User: A tyrosine sits next to a phenylalanine in a loop of this site, within reach of the antibody's heavy chain. The target is XisI protein from an Acidobacteriota bacterium, possibly just one domain of it.

Target sequence: MDKLKKYREILRSIILRYANYNPSYSKTDWLPICDDERGEYLLVDVGWKENEERTYLTVFHFRIKNDKIYVEQDNTDASPVQQMLDAGVPKEDIVLAFYSPSHRKLTDFALA

Starting antibody Fv: VH: QVQLQESGPGLVKPSETLSLTCTVSGSSLSVFIWHWVRQPPGKGLEGLGVIFYSGKSAYNSALMSRVTISKDNSKSQVSLKMSSLTAADTAVYYCARQGHNFALSVWGQGTTVTVSS VL: DIQMTQSPSSLSASLGDRVTISCSASQGDSRRLNWYQQKPDGTVKLLIYYHTRLRSGVPSRFSGSGSGTDYTLTISSLQPEDIATYYCQQFDLFLATFGGGTKLEIK

Backbone model:
């Protein structure tokens, strides 16, 4: 219980910090979506560029699943995973879910 | 601020073994995947290989018999060894970090290696 | 094995011109196509990842587009500092595979 409350706070903090970084050259919205009940934490880049190109993609998607953090998407040049480690999440509780299950074997993180 | 710095000999003789070190500051080696890339004079960029979180490596198939990539997490170093050098191995050698966005987001400045008798 | 073809291999353009560089991959749509800029001093920087996403700090005159096997890098108004060689890149079973490069010069 206390572990999962800590993980929710960590993931919410990461999502909200990056939502405040919305680049000044961007015309799109960076929408933080934090659902503690479902354990879903997203940062979504939504809108239209000046050239009328559609922007709709997930910048971050983290999930609390099986008492672990699943990193489903990281479309940044930063490292939210390092921030999780620095906040005290052990690597055994982090799944790099943007890799296939067979490719996760090449990591030191949890397989599932 | 993440910085990558390649170091090693600038001049080596044919048939010898090249040893290069990439020293990393501001980043943990164990969270990312690390690459070596080279560029012969007047030519394009060529990926040499990668080292994964676990310390396992994968190599360019044309070079895999001659190339070894290793890392030392405690020293924050990624190393390249290449045996049986020829003049064709003359190049600028870069190390780079692969981000979780599946791009080489951070590069070293490169180190020039000349293979000459 | 993924083969990547860039065109043109070299390009001369005037300041303020719109510049387009093409990259074609031999295998299907990964959407994980990246663009890099190599300055004359050898410095290499990521410009665009996931075929359209600008890296933080990259000027908005740079844009990427494409789908399937065909991708483009566009500079909407060429500036003097854009003199560089540009590379597209994908990963082939973890290995970084680069296009042949496009050398951009100012007339």
């Amino acid at each position: 219980m206390d572990k999962l409350k800590k993980y929710r706070e960590i993931l919410r903090s990461i999502i909200l910090r990056y939502a405040n970084y919305n680049p000044s050259y961007s015309k799109t919205d960076w929408l933080p979506i934090c659902d503690d009940e479902r354990g879903e934490y997203l940062l979504v880049d939504v809108g239209w560029k000046e050239n009328e190109e559609r922007t709709y993609l997930t910048v971050f998607h983290f999930r609390i699943k099986n008492d672990k953090i699943y990193v489903e998407q990281d479309n940044t040049d930063a490292s939210p995973v390092q921030q999780m480690l620095d906040a005290g999440v052990p690597k055994e509780d982090i799944v790099l879910a943007f890799y296939s299950p067979s490719h996760r074997k090449l990591t030191d993180f949890a397989l599932a | 601020q993440v910085q990558l710095q390649e170091s090693g000999p600038g001049l080596v003789k044919p048939s010898e073994t090249l040893s290069l070190t990439c020293t990393v500051s501001g980043s943990s080696l164990s969270v990312f995947i690390w690459h070596w890339v080279r560029q012969p004079p007047g030519k394009g960029l060529e990926g040499l290989g990668v080292i994964f979180y676990s310390g396992k490596s994968a190599y360019n198939s044309a070079l895999m018999s001659r190339v070894t990539i290793s890392k030392d997490n405690s020293k924050s170093q990624v190393s390249l060894k290449m045996s049986s050098l020829t003049a064709a191995d003359t190049a600028v050698y870069y190390c780079a970090r692969q981000g979780h966005n599946f791009a080489l987001s951070v590069w070293g400045q490169g180190t020039t290696v000349t293979v000459s008798s | 094995d993924i083969q990547m073809t860039q065109s043109p291999s070299s390009l001369s353009a005037s300041l303020g011109d719109r510049v387009t560089i093409s990259c074609s991959a031999s295998q299907g749509d990964s959407r994980r196509l990246n663009w890099y800029q190599q300055k004359p001093d050898g410095t290499v920087k990521l410009l665009i990842y996931y075929h359209t996403r600008l890296r933080s700090g990259v000027p908005s005159r740079f844009s990427g587009s494409g789908s399937g096997t065909d991708y483009t890098l566009t500079i909407s108004s060429l500036q003097p500092e854009d003199i560089a060689t540009y590379y597209c890149q994908q990963f082939d079973l973890f290995l970084a595979t680069f296009g042949g490069g496009t050398k951009l010069e100012i007339k």

How should I read the results?

Expert: All structures and outcomes are model predictions, so experiments could show something different. HC and LC mark the binder's heavy and light chains, with numbering sequential along each chain. Each round is compared with the incumbent, the best design up to then.

User: The first round is LC L54I, in CDR-L2, where the leucine grazes target Y25. What happens?

Expert: The ranking is essentially unchanged, and the starting design stays. Isoleucine makes no lasting contact, suggesting that the leucine's light touch contributes little.

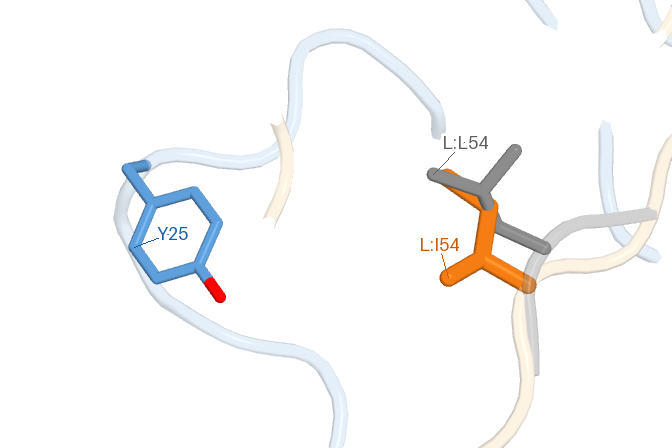
LC L54I beside target Y25, with the old side chain gray, the new one orange and target residues blue. Dashes in these pictures mark polar contacts in a single prediction; a bond that most other predictions lack is treated as absent in the text.

User: What about HC S54K? This CDR-H2 serine hydrogen-bonds to the backbone of target L106.

Expert: The modelled interaction gets much stronger, and this becomes the incumbent. Lysine lies against target T107 and D108. Its length and its positive charge near an aspartate plausibly help, though no salt bridge appears.

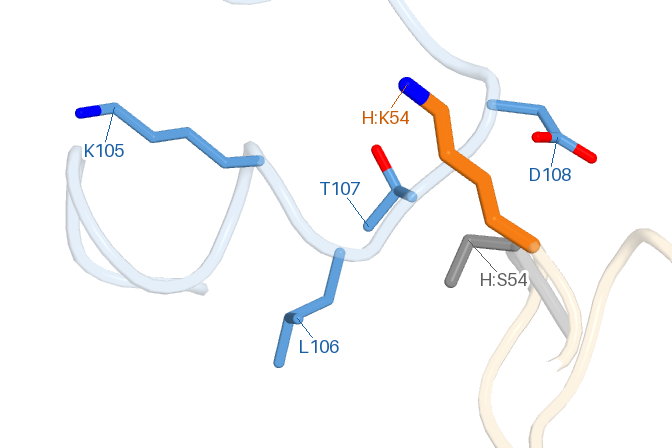
HC S54K with target K105, L106, T107 and D108.

User: Next comes HC N101I/LC Y50N. The CDR-H3 asparagine rests on target N75 and T76 and hydrogen-bonds to the T76 backbone, while the CDR-L2 tyrosine brushes N75.

Expert: The pair ranks far lower and is dropped. The model cannot place the complex reliably, so new contacts are unknown. Isoleucine cannot supply the amide's hydrogen bond, a possible cause, but either mutation could be responsible.

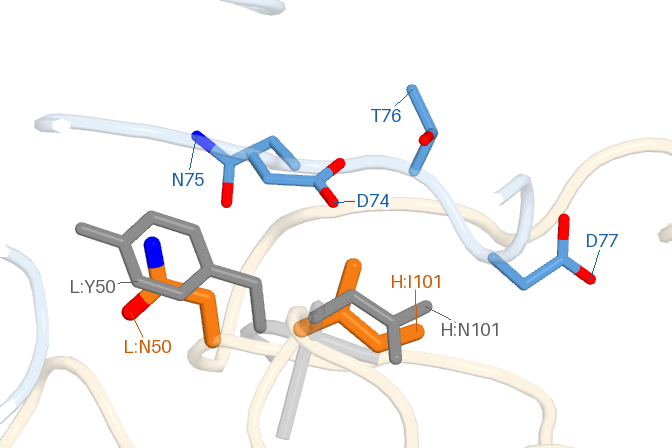
HC N101I/LC Y50N with target D74, N75, T76 and D77.

User: LC R55, in CDR-L2, lies against target D77 and forms a salt bridge with it. How does LC R55E do?

Expert: It comes out far behind in the prediction, with no dependable binding arrangement, so arginine stays. Putting a negative charge beside target D77 probably turns attraction into repulsion.

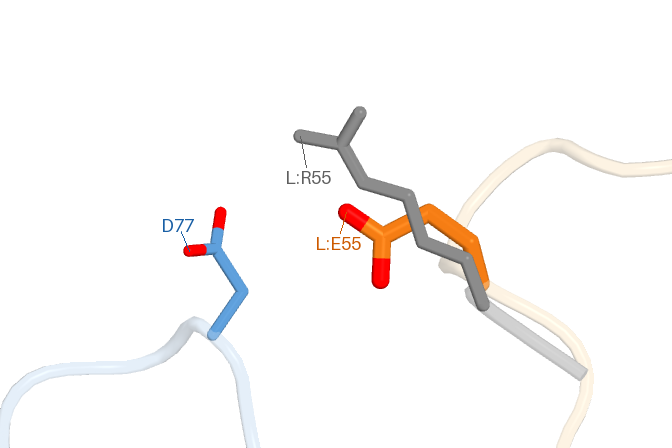
LC R55E beside target D77.

User: And LC R55D, replacing that same salt-bridging arginine with a shorter acid?

Expert: The predicted effect is strongly negative, and it too is discarded. Aspartate holds no contact with the target. Hydrogen bonds appear from HC R97 to the target D77 backbone and from HC H100 to target D74, but apparently cannot offset an acid facing an acid.

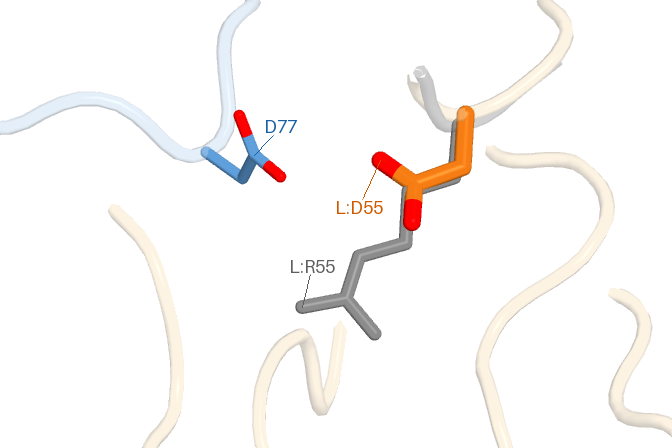
LC R55D beside target D77.

User: What does LC R32H do? In the incumbent, this CDR-L1 arginine has no persistent target contact.

Expert: It ranks about level, and the incumbent stands. Histidine also finds no steady partner, though LC Y50 settles against target N75. The position seems to contribute little here.

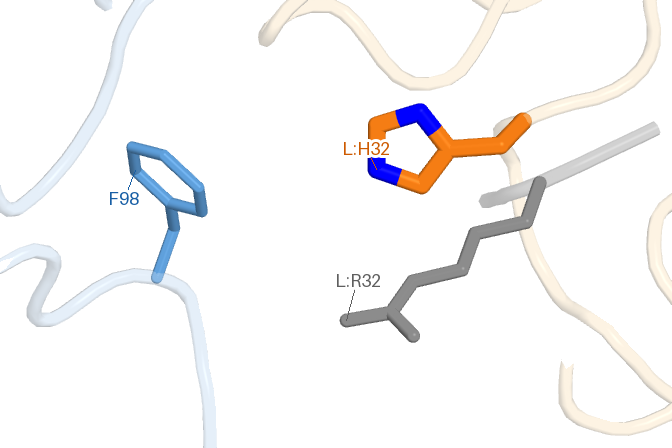
LC R32H with target F98.

User: Now HC K54L/LC Y50L. The lysine lies along target T107 and D108, and the tyrosine skims target N75.

Expert: This design is much less likely to bind, by the model, and is not kept. Each leucine touches what its predecessor did, and HC H100 gains a hydrogen bond to target D74, so contacts don't explain the drop. The lost charge or the lost ring could matter.

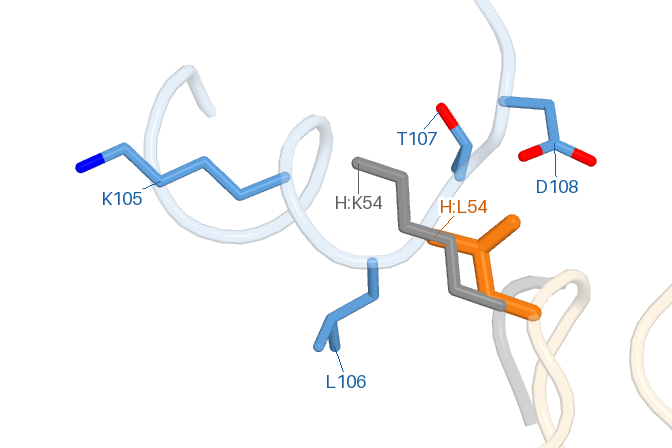
HC K54L with target K105, L106, T107 and D108.

User: How about LC Y49L/F94T? The framework tyrosine rests on target N75 and hydrogen-bonds to its backbone, and the CDR-L3 phenylalanine leans on target H103.

Expert: The modelled interaction gets weaker, so both aromatics stay. Leucine only grazes N75, and threonine has no stable contact. HC K54 and LC R53 gain hydrogen bonds to the backbones of target T107 and N75, respectively. The smaller side chains probably cover less surface, though their shares of the loss can't be separated.

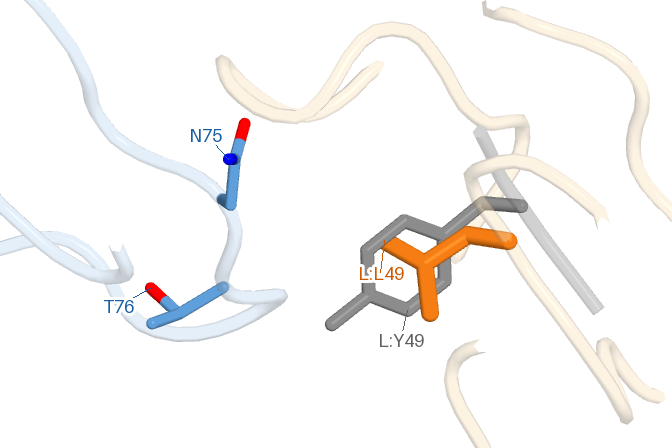
LC Y49L with target N75 and T76.

User: Then LC Y49D alone, changing the same tyrosine on target N75?

Expert: It ranks far lower and is rejected. Aspartate loses touch with the target. Although HC H100 gains a bond to target D74, HC S30 and HC N101 lose their hydrogen bonds to target K91 and T76, and LC R53 loses its salt bridge to target D45. The tyrosine may brace the wider interface, and an acid probably suits this acidic loop poorly.

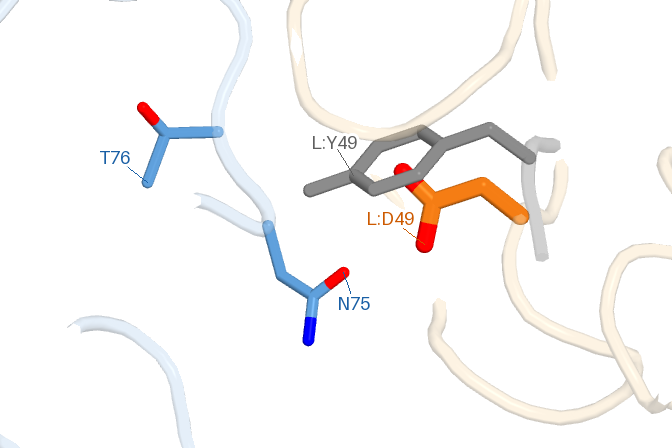
LC Y49D with target N75 and T76.

User: HC S30, in CDR-H1, hydrogen-bonds to target K91. What comes of HC S30I?

Expert: The predicted effect is negative, and serine remains. Isoleucine makes only glancing contact with target K91, D108 and F109. A branched hydrophobic group may be a poor match for these partly charged surroundings.

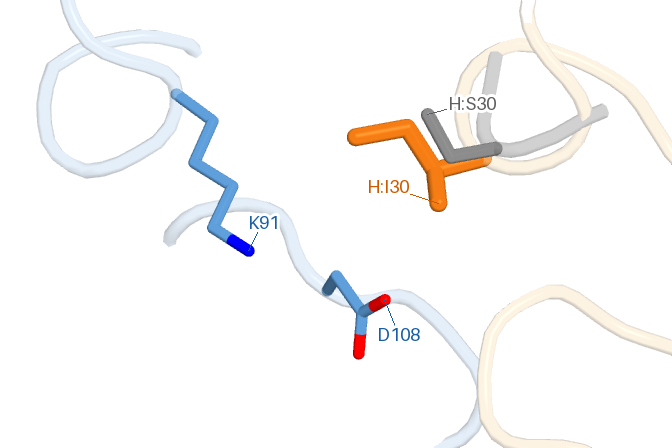
HC S30I with target K91 and D108.

User: And HC I33E? That CDR-H1 isoleucine just reaches target Y99, the loop tyrosine.

Expert: It comes out ahead in the prediction and takes over as incumbent. Glutamate hydrogen-bonds to target Y99 and H103. Both have polar groups on their rings, which a carboxylate can engage and isoleucine cannot, and that likely explains the gain.

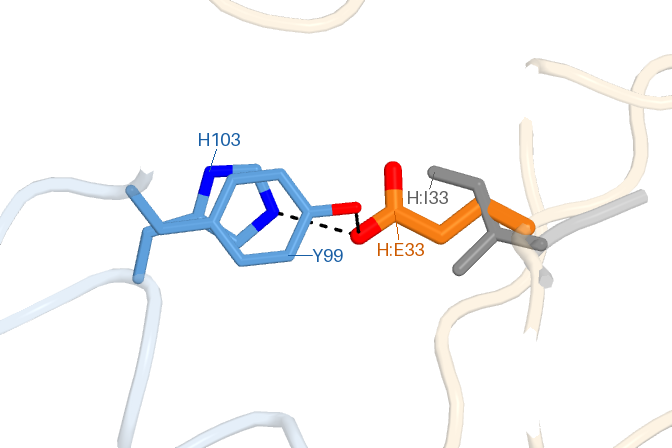
HC I33E with target Y99 and H103.

User: Next is LC R53D/S56N, both in CDR-L2. The arginine forms a salt bridge with target D45 and lies on target L57, while the serine's backbone hydrogen-bonds to target D77.

Expert: The modelled interaction gets much weaker, and neither is carried forward. Aspartate skims target L57, and asparagine brushes target P23 and Y25. LC R32 and LC Y49 lose contacts with target N75 and T76, respectively, while the HC gains hydrogen bonds to target D74 and D77. Repulsion from D45 is a reasonable suspect, but LC S56N may contribute.

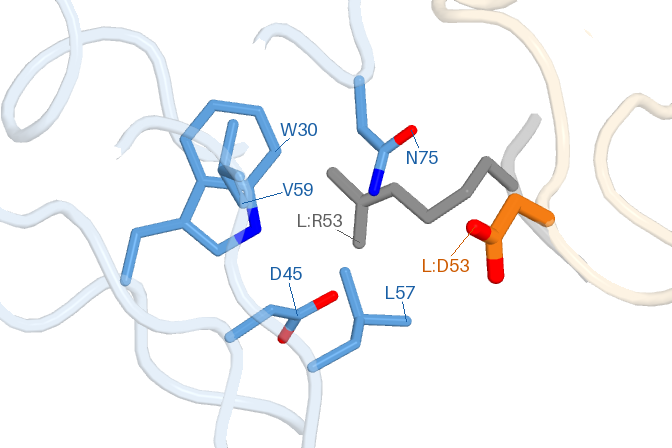
LC R53D with target W30, D45, L57, V59 and N75.

User: What about HC F32T, where the CDR-H1 phenylalanine lightly touches target S79?

Expert: The predicted effect is neutral, leaving the incumbent in place. Threonine keeps no contact, so the ring was probably adding little.

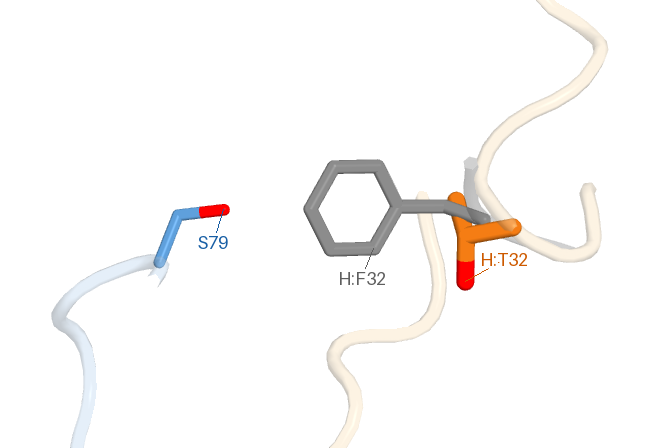
HC F32T beside target S79.

User: Now HC Y53M/LC R53Y. The CDR-H2 tyrosine lies against target L96, Y99, T107 and F109, hydrogen-bonds to Y99, and pairs backbone to backbone with target L106. The arginine still contacts target D45 and L57.

Expert: This pair is more likely to bind, by the model, and is the new incumbent. Methionine keeps the backbone bond and the contacts with T107 and F109. The new LC tyrosine covers target W30, D45, L57 and N75 and hydrogen-bonds to D45. LC T52 gains a bond to target K49, while HC K54 leaves target D108. Broader coverage of the target's strands might help, but neither mutation can be credited alone.

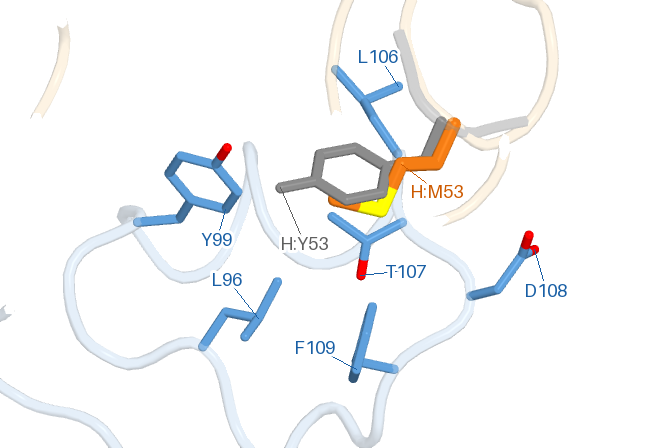
HC Y53M with target L96, Y99, L106, T107, D108 and F109.

User: How does HC S30R/LC R55Q fare? The serine hydrogen-bonds to target K91, and the arginine now simply rests on target D77.

Expert: It finishes about even in the prediction and is not adopted. The new arginine grazes target K91, D108 and F109, glutamine stays against D77, and HC N101 adds contact with target N75. Unless the effects cancel, neither the K91 bonding nor a positive charge at LC 55 is essential.

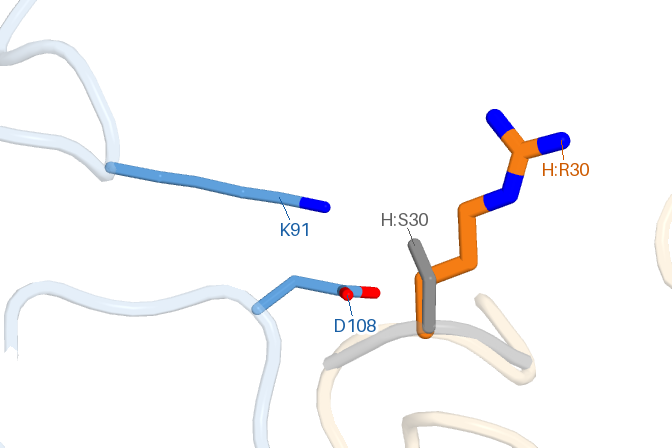
HC S30R with target K91 and D108.

User: Then HC E33I/M53N? Glutamate bonds to target Y99 and H103, and methionine lies on target T107 and F109, with its backbone bonded to target L106.

Expert: The design ranks lower, so the incumbent holds. Isoleucine touches Y99 without the hydrogen bonds, and asparagine retains only T107, though HC N101 again picks up target N75. The result fits the earlier gain from glutamate, and losing the F109 and L106 contacts may add to the cost.

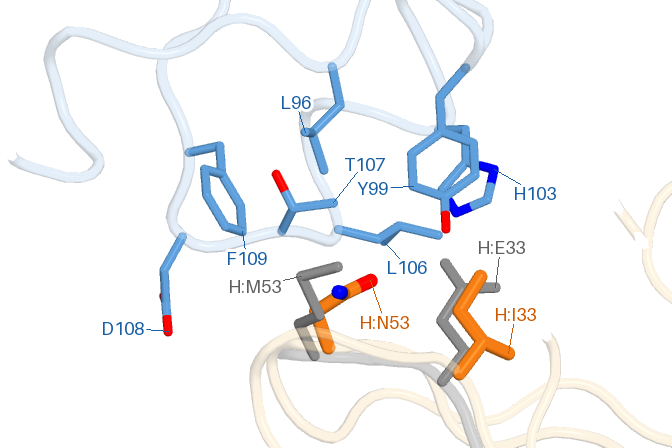
HC E33I/M53N with target L96, Y99, H103, L106, T107, D108 and F109.

User: What does LC Y53L do? That tyrosine spans target W30, D45, L57 and N75, with a hydrogen bond to D45.

Expert: The modelled interaction is about as strong as before, and tyrosine is retained. Leucine keeps only L57 and N75. HC N101 gains contact with N75, while HC V31, LC Y49 and LC Y50 lose contacts with target L85, D77 and N75, respectively. Apparently neither the ring nor its bond to D45 is required.

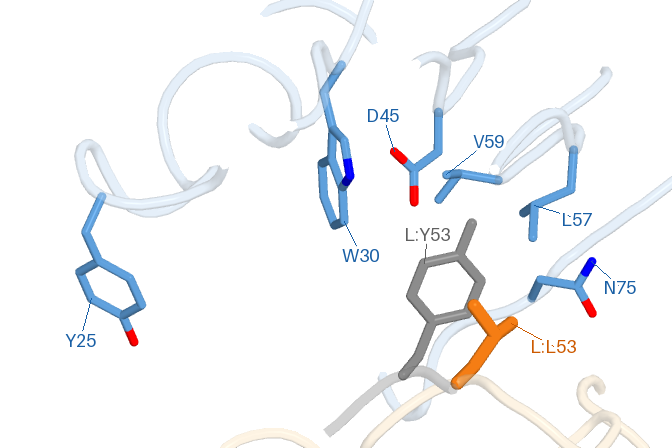
LC Y53L with target Y25, W30, D45, L57, V59 and N75.

User: And HC N101T? The asparagine sits against target T76 and hydrogen-bonds to its backbone.

Expert: It comes out far behind in the prediction and is dropped. Threonine touches target N75 and T76 but lacks that bond. LC Y53 also loses N75, and LC S56 loses a hydrogen bond to target D77. The amide's reach and geometry likely matter, which also fits the earlier pair containing isoleucine here.

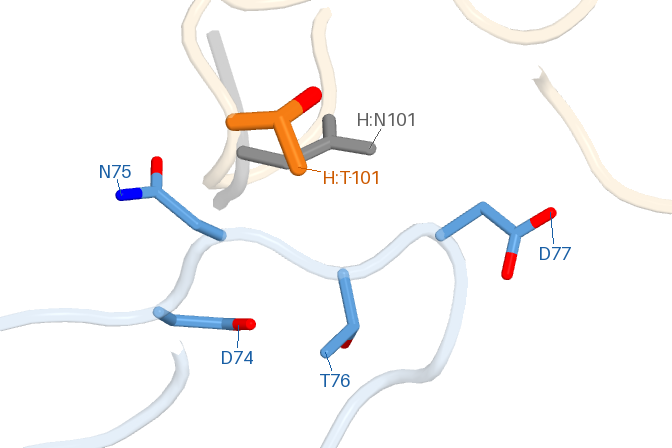
HC N101T with target D74, N75, T76 and D77.

User: Which design is best overall?

Expert: The one carrying HC I33E/Y53M/S54K and LC R53Y. It ranks far higher than the start, and the model is confident about its interface.

Final sequence: VH: QVQLQESGPGLVKPSETLSLTCTVSGSSLSVFEWHWVRQPPGKGLEGLGVIFMKGKSAYNSALMSRVTISKDNSKSQVSLKMSSLTAADTAVYYCARQGHNFALSVWGQGTTVTVSS VL: DIQMTQSPSSLSASLGDRVTISCSASQGDSRRLNWYQQKPDGTVKLLIYYHTYLRSGVPSRFSGSGSGTDYTLTISSLQPEDIATYYCQQFDLFLATFGGGTKLEIK

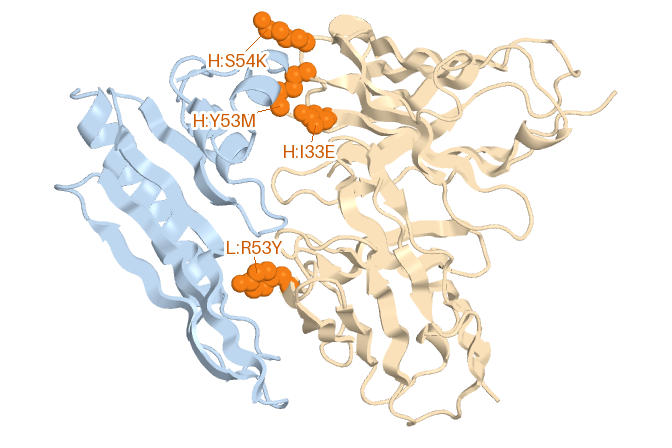
The whole final complex, with the target pale blue, the binder pale orange and side chains that differ from the start as orange spheres.

User: So what does this target want from a binder?

Expert: Along the target loop from D74 to D77, the predictions favor asparagine at HC 101 and tyrosine at LC 49, both hydrogen-bonding to the backbone. LC 55 suits arginine, with glutamine apparently tolerated.

Toward the target's C-terminus, they favor lysine at HC 54, the largest single gain, and glutamate at HC 33 to engage target Y99 and H103. Methionine at HC 53 fits against target T107 and F109, although it was only tried alongside another mutation. HC H100 and F102 cover target F98, but their importance is untested.

At LC 53, over target L57, tyrosine and leucine do similarly well, while LC 32, LC 54 and HC 32 tolerate the substitutions tried. The predictions disfavor isoleucine at HC 30, threonine at HC 101, and acids at LC 49, LC 55 and probably LC 53, where the target presents aspartates of its own.